# Minibinder design against a Campylobacterota transcriptional repressor

Target, a transcriptional repressor from Campylobacterota: MNYENLLRGHSLKVTPQRLGILSLMEKEGHVSVEDLFTKIKKTFPSISLATLYKNMTAMISVDLVKEVTIPNMKAKYEIIKAEHSHVLCEKCGEFKDIDLDMSGVLKTAKENSHYEMHHVDLVLSGICPECQSS

Starting binder: SRRKRRIARIVRRVLRVAGLSEADYSESMIRNMSKDEAENLLEPIYFKSKSAEVDAAIFAALAELEEMDD

The two are predicted to dock like this:
């Protein structure tokens, strides 16, 4: 992924801290602020939580990054990509992407509510394959 | 100063949301905090928190502190 082009495509100033943040987020997939802060300090030892949050807020405000709300857990953050859903293992806390065809669900939702749908957030909770075999 | 009073207000709000007593912190220190000192106080609270409400309050406080220099 070319993070410099990604930042410019969203009209954000290219900075070493933002490039580092995006690289870590891509590597981790979904990351909490705590994990991101711990890892980014390895590259930028003097970065503050306030500075990290400022960079995260800037990237969220231009739809480069989004917050993913998880029941009873600290929020995770990811680089915005093609629409997808999430699964959460209730036993071990594993959090993964899944692709679901939401077209039928959205069509029915529009028909039954008469809303113009702009956004969907879906987290499915269950038991992952490893926890099922324990 | 007006700046220090605003910083103290921000910090006290987070302490209240987190359920932490101001008595556990020096009143003189809170009233006289710099921006950096306030951020250093808030960071451990964030890392120990398991509450989305506390997390939101801390991020709101960090945003307010950052705006004071911009």
């Amino acid at each position: 992924m070319n993070y410099e082009n990604l930042l410019r495509g969203h009209s954000l100033k290219v900075t070493p801290q933002r490039l580092g943040i995006l690289s870590l987020m891509e590597k981790e997939g979904h990351v909490s602020v705590e994990d991101l802060f711990t890892k980014i300090k390895k590259t930028f030892p003097s970065i503050s939580l306030a500075t990290l949050y400022k960079n995260m807020t800037a990237m969220i405000s231009v739809d480069l990054v989004k917050e993913v709300t998880i029941p009873n857990m600290k929020a995770k953050y990811e680089i915005i990509k093609a629409e997808h859903s999430h699964v959460l293992c209730e036993k071990c806390g594993e959090f993964k992407d899944i692709d679901l065809d939401m077209s039928g669900v959205l069509k029915t939702a529009k028909e039954n509510s008469h809303y113009e749908m702009h956004h969907v957030d879906l987290v499915l909770s269950g038991i992952c394959p490893e926890c099922q075999s324990s | 100063s007006r700046r220090k009073r605003r910083i103290a207000r921000i910090v006290r709000r987070v302490l209240r949301v987190a359920g932490l007593s101001e008595a556990d912190y020096s009143e003189s220190m809170i009233r006289n905090m710099s921006k950096d000192e306030a951020e250093n106080l808030l960071e451990p609270i964030y890392f120990k928190s398991k509450s989305a409400e506390v997390d939101a309050a801390i991020f709101a406080a960090l945003a307010e502190l950052e705006e004071m220099d911009d």

All structures and changes in binding described here are computed predictions, not measurements.

## 1. Ser49Arg

With Ser49Arg, predicted binding goes down. The mutation puts a long, positive side chain in the loop between the binder's third and fourth helices. Neither this candidate nor the starting binder docks convincingly, so contacts cannot explain the drop. The starting binder remains the running best.

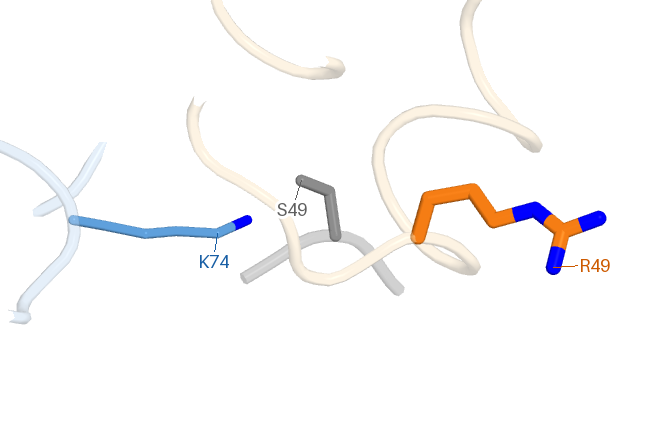
Ser49Arg near target Lys74, with the old side chain in gray, the new one in orange and target residues in blue. Here and below, any dashes link polar atoms that lie close in one sampled model; only those that persist from model to model count as bonds in the text.

## 2. Phe47Tyr and Phe59Asn

Introducing Phe47Tyr and Phe59Asn decreases the binder's predicted affinity. The first adds a hydroxyl to a ring on helix 3, and the second replaces a ring on helix 4 with a small amide. Both make the binder more polar, but there is no reliable pose to interpret, and neither is kept.

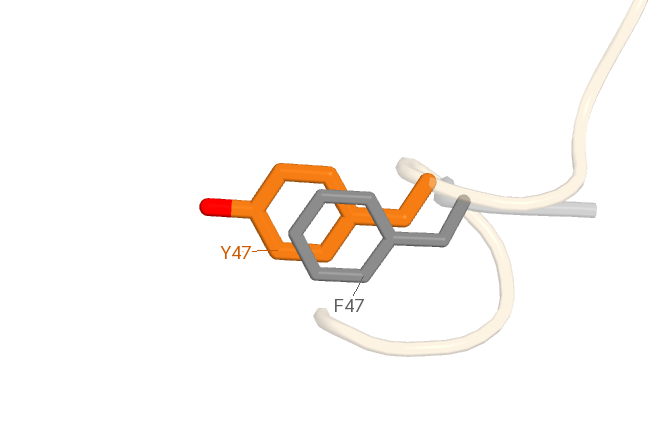
Phe47Tyr, with the old binder laid onto the new pose and no target residue close enough to draw.

## 3. Phe47Lys and Ala63Lys

If the binder takes on Phe47Lys and Ala63Lys, its engagement with the target is expected to be impaired. Helices 3 and 4 each gain a positive charge in place of a nonpolar side chain. Docking remains uncertain and offers no explanation, and the pair is dropped.

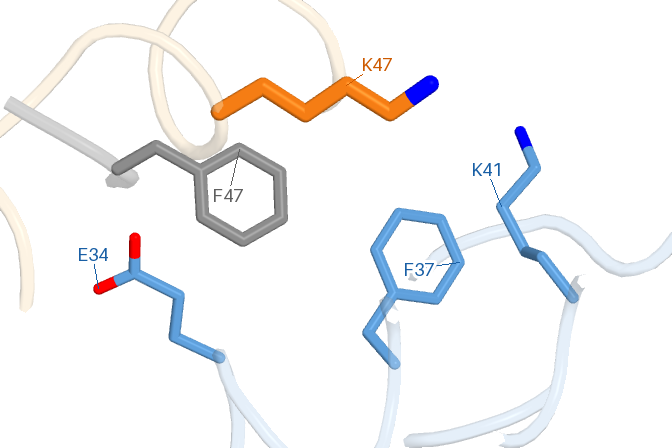
Phe47Lys with target Glu34, Phe37 and Lys41.

## 4. Glu39Ser and Phe59Gly

Under Glu39Ser and Phe59Gly, computed binding falls. Helix 3 loses a negative charge, while helix 4 trades a ring for glycine, which tends to destabilize helices. With no settled pose, either could be responsible. The running best is unchanged.

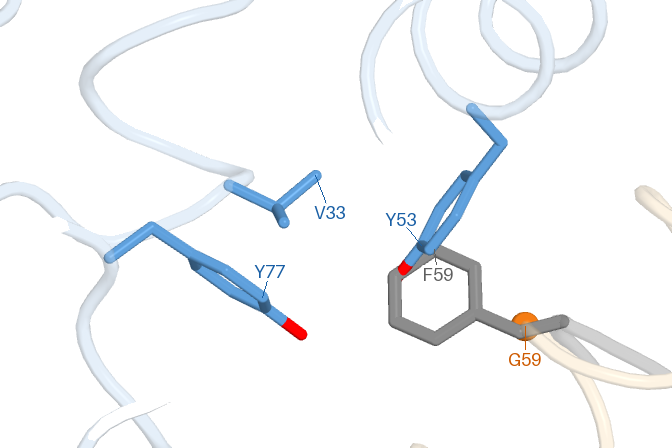
Phe59Gly with target Val33, Tyr53 and Tyr77.

## 5. Phe59Glu

Introducing Phe59Glu alone lowers predicted affinity, and the mutation is discarded. There are still no trustworthy contacts to compare. However, asparagine, glycine and now glutamate at binder position 59 all appear in poorer candidates, which suggests that the large hydrophobic side chain is useful.

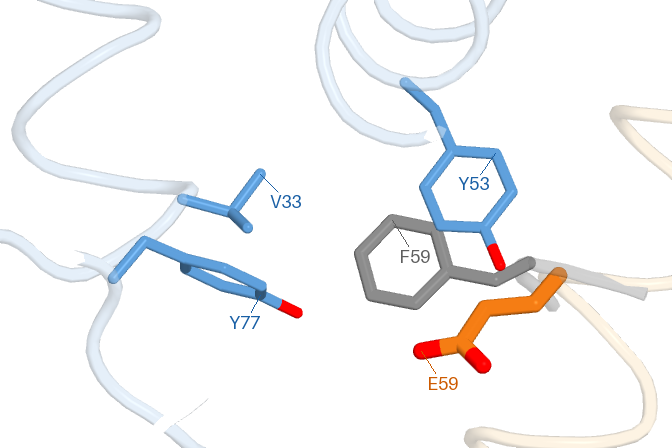
Phe59Glu with target Val33, Tyr53 and Tyr77.

## 6. Leu62Tyr and Glu66Asp

If the binder takes on Leu62Tyr and Glu66Asp, its predicted engagement stays about the same. The mutations lie one turn apart on helix 4, adding a hydroxyl-bearing ring and shortening an acidic side chain. The candidate still has no dependable position on the target and is not carried forward.

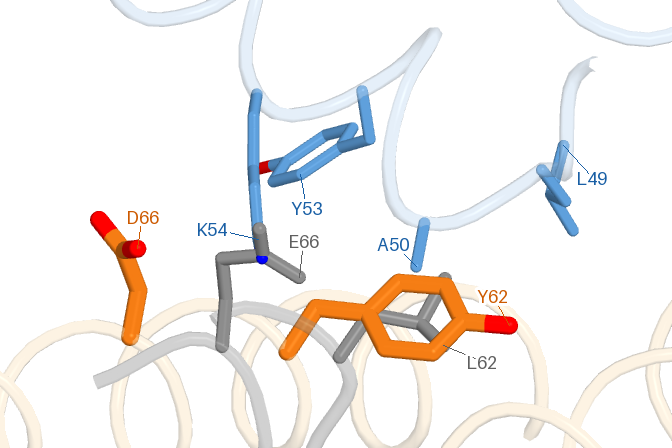
Leu62Tyr and Glu66Asp with target Leu49, Ala50, Tyr53 and Lys54.

## 7. Pro44Asp and Asp55Glu

With Pro44Asp and Asp55Glu, predicted binding goes up, and a credible pose appears. Glu55, on binder helix 4, rests against Lys74 in a target loop, where its extra length may help it reach the positive side chain. Asp44 makes no consistent target contact, though removing a proline could steady helix 3. Neither can be credited alone, and both enter the running best.

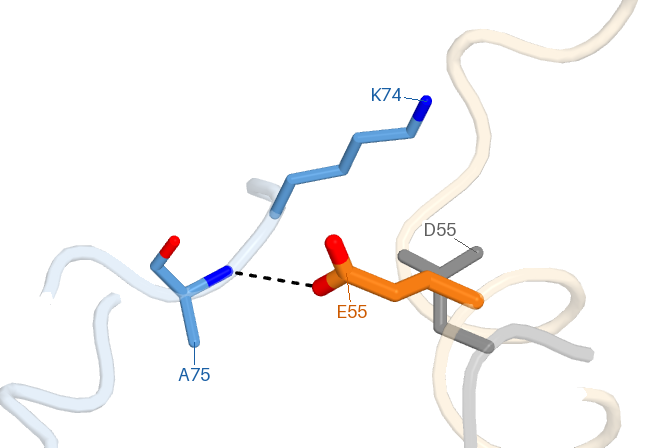
Asp55Glu with target Lys74 and Ala75.

## 8. Leu62Phe and Glu66Asp

Introducing Leu62Phe and Glu66Asp greatly increases predicted affinity. Binder Phe62 lies against the same target helix residues as the leucine did: Leu49, Ala50 and Tyr53. Binder Asp66 retains the glutamate's packing and salt bridge with target Lys54.

Since the partners are unchanged, the gain may come from fit, with a broad ring covering the hydrophobic patch more fully or a shorter acid holding the lysine more snugly. Glu66Asp brought no clear gain alongside Leu62Tyr, but that was in a different background, so the contributions remain unresolved. This candidate becomes the running best.

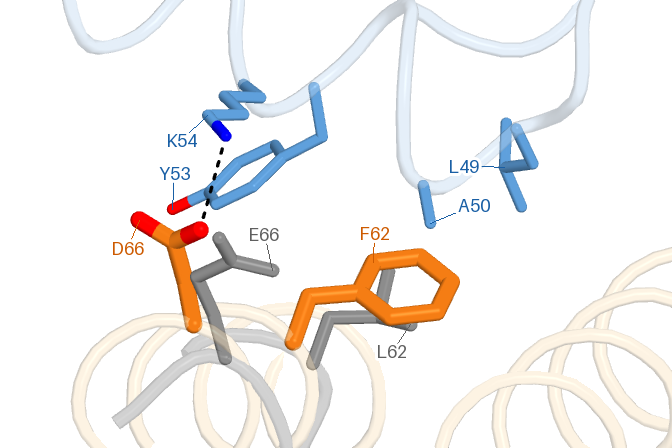
Leu62Phe and Glu66Asp with target Leu49, Ala50, Tyr53 and Lys54.

## 9. Tyr46Trp and Phe62Asn

If the binder takes on Tyr46Trp and Phe62Asn, its engagement is predicted to be severely impaired. In the running best, Tyr46 on helix 3 sits against target Glu34 and Leu49 and hydrogen-bonds to the Glu34 backbone. Tryptophan is bulkier and lacks the hydroxyl, while asparagine is a poor substitute for Phe62 on a hydrophobic patch. Either could explain why the pose becomes unreliable, and both are rejected.

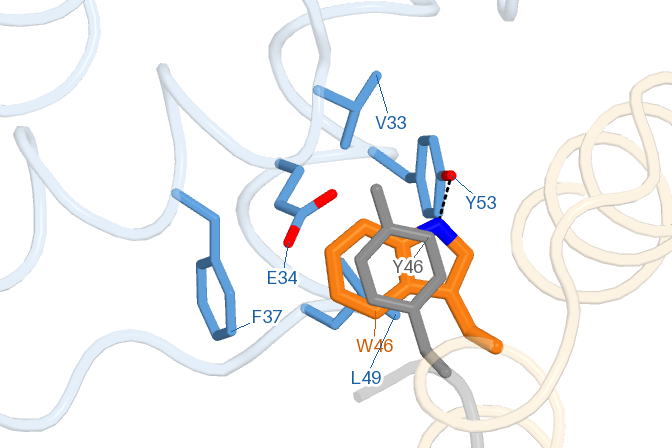
Tyr46Trp with target Val33, Glu34, Phe37, Leu49 and Tyr53.

## 10. Phe59Tyr and Phe62Glu

With Phe59Tyr and Phe62Glu, modelled binding drops sharply. Binder Phe59 normally leans on target Val33 and Tyr53, sharing the latter with Phe62. The candidate brings a hydroxyl and a charge to this largely nonpolar surface, where shedding water would probably be costly. It no longer docks with confidence and is set aside.

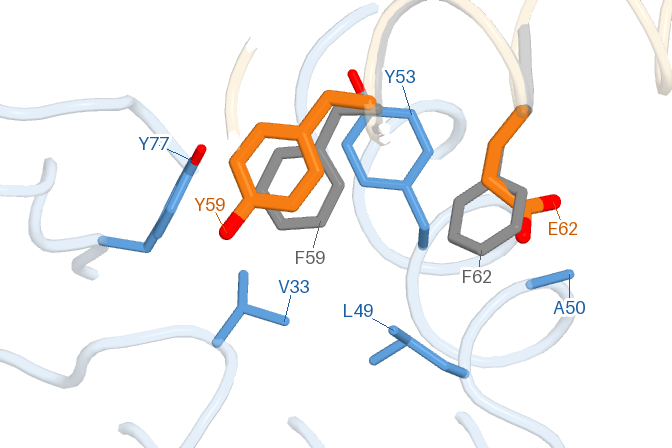
Phe59Tyr and Phe62Glu, with the variant laid onto the earlier design's pose, beside target Val33, Leu49, Ala50, Tyr53 and Tyr77.

## 11. Glu43Ser and Phe62Val

Introducing Glu43Ser and Phe62Val greatly decreases predicted affinity. Glu43, on binder helix 3, runs along target Phe37 and Leu49 and hydrogen-bonds to the Leu49 backbone. Serine is probably too short to do this, and valine at 62, although hydrophobic, offers much less surface than a ring. No convincing pose survives the combination, and the running best stands.

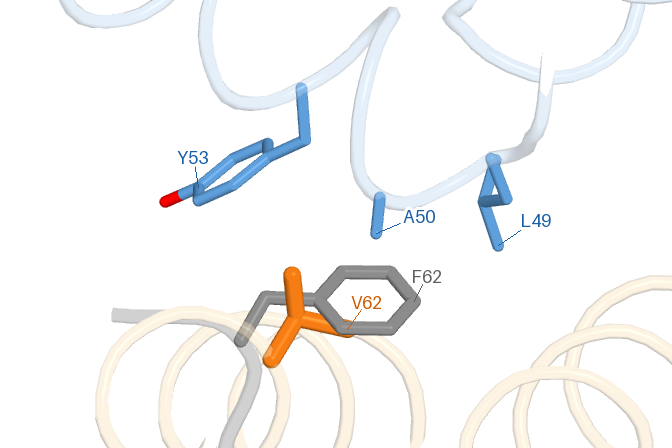
Phe62Val with target Leu49, Ala50 and Tyr53.

## 12. Ser51Asp

If the binder takes on Ser51Asp, its engagement is expected to weaken. This binder loop position only grazes target Lys74, both before and after, and the new negative charge gains no salt bridge with it. The contacts do not account for the loss. Serine stays.

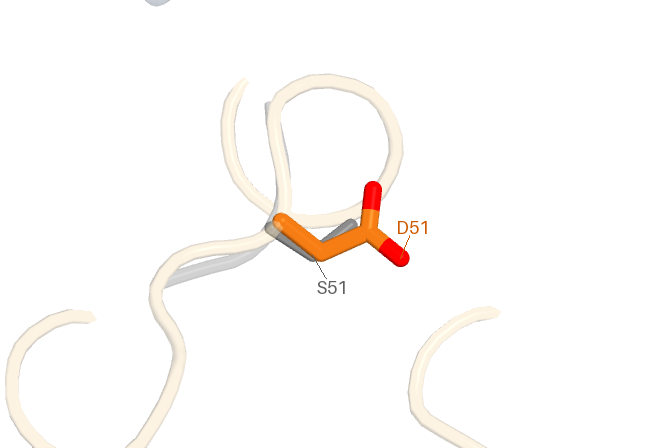
Ser51Asp, with no target residue close enough to draw.

## 13. Glu43Val

With Glu43Val alone, predicted binding falls steeply, and the mutation is not kept. The pose becomes uncertain, so changing binder position 43 is enough to unsettle the interface. Valine might seem suited to target Phe37 and Leu49, but it is short and its side chain cannot hydrogen-bond to the Leu49 backbone. The site appears to need reach and a polar tip.

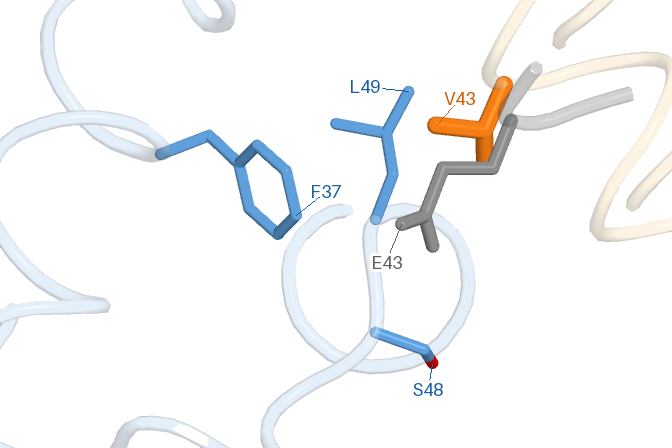
Glu43Val with target Phe37, Ser48 and Leu49.

## 14. Glu43Gln and Phe59Ile

Introducing Glu43Gln and Phe59Ile lowers computed affinity by a large margin. The binder still docks, and Gln43 keeps both the packing and the backbone hydrogen bond with target Leu49, but it loses target Phe37. Binder Ile59 touches target Tyr53 but no longer Val33. The thinner packing at either site, or the missing charge at 43, could explain the decline. Both mutations are dropped.

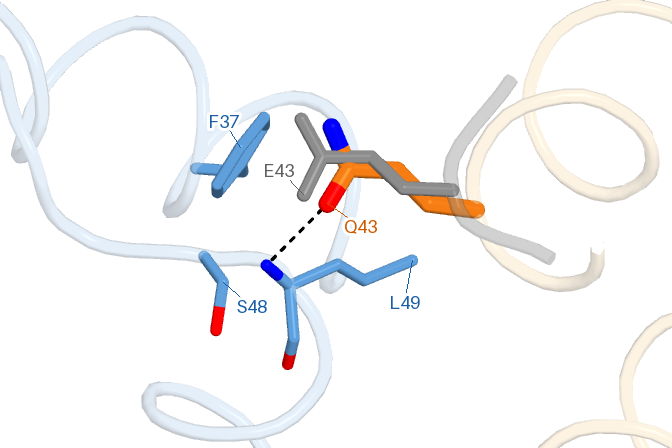
Glu43Gln with target Phe37, Ser48 and Leu49.

## 15. Glu55Tyr

If the binder takes on Glu55Tyr, its predicted engagement is badly impaired. The flexible acid that lay against target Lys74 becomes a bulky, neutral ring, and the model can no longer place the binder reliably. Together with the poorly docked designs that carried Asp55, this suggests that the site prefers both glutamate's length and its charge. Glu55 is retained.

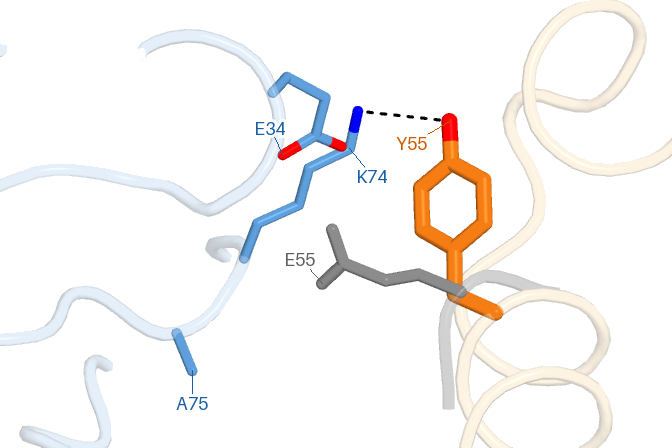
Glu55Tyr with target Glu34, Lys74 and Ala75.

## 16. Ala52Gly

With Ala52Gly, predicted binding goes up. At the start of binder helix 4, alanine only brushed target Lys74, whereas glycine lightly touches target Asn72 and Met73 as well. The backbone of binder Tyr46 also gains a hydrogen bond to Lys74. Removing the methyl group may let this corner of the binder settle closer to the target loop. The candidate becomes the running best.

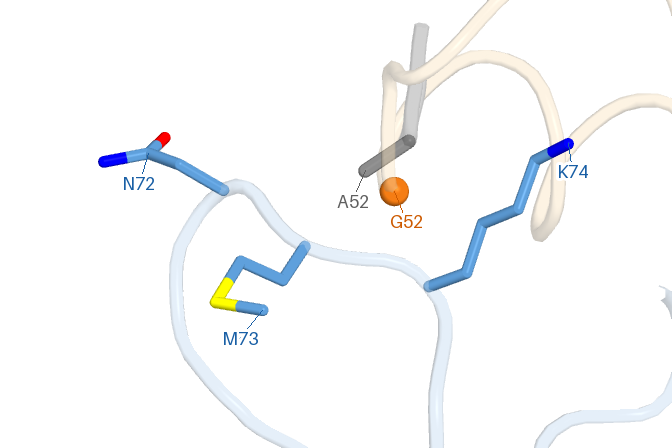
Ala52Gly with target Asn72, Met73 and Lys74.

## The best design

The best design overall carries Pro44Asp, Ala52Gly, Asp55Glu, Leu62Phe and Glu66Asp. It has a confidently modelled interface and is predicted to bind far better than the starting binder.

Final binder: SRRKRRIARIVRRVLRVAGLSEADYSESMIRNMSKDEAENLLEDIYFKSKSGEVEAAIFAAFAELDEMDD

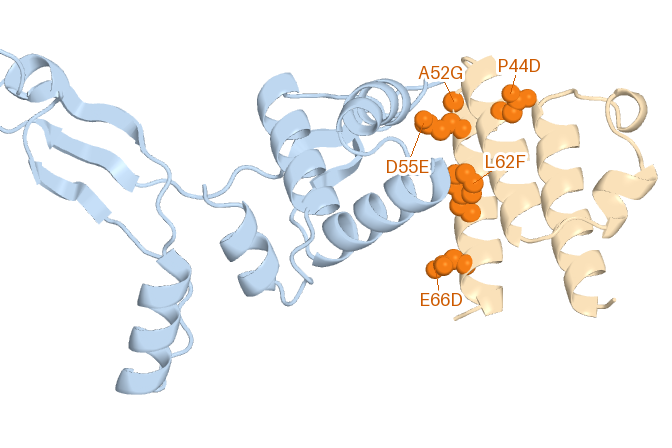
The whole final complex, with the target in pale blue, the binder in pale orange and side chains that differ from the start as orange spheres.

## What this target wants from a binder

The predictions favor large hydrophobic side chains on binder helix 4, with Phe59 against target Val33 and Tyr53, and Phe62 against target Leu49, Ala50 and Tyr53. Beside them, binder Asp66 supplies an acid for target Lys54.

On helix 3, they favor residues that both pack and hydrogen-bond to the target backbone: Glu43 at target Leu49 and Tyr46 at target Glu34. Binder Phe47 adds packing on target Glu34 and Phe37, and binder Glu39 on target Ala50.

At the target loop, the models prefer a long acid at binder position 55, where glutamate lies against Lys74 and hydrogen-bonds to the Ala75 backbone. Glycine at 52 seems to leave room, and the backbones of binder Tyr46 and Ser49 both hydrogen-bond to target Lys74.

The clearest things to avoid, according to single mutations, are valine at binder position 43, tyrosine at 55, glutamate at 59, arginine at 49 and aspartate at 51. The predictions also disfavor small or charged residues at 62 and replacements for Tyr46 or Phe47, although that evidence comes only from paired mutations.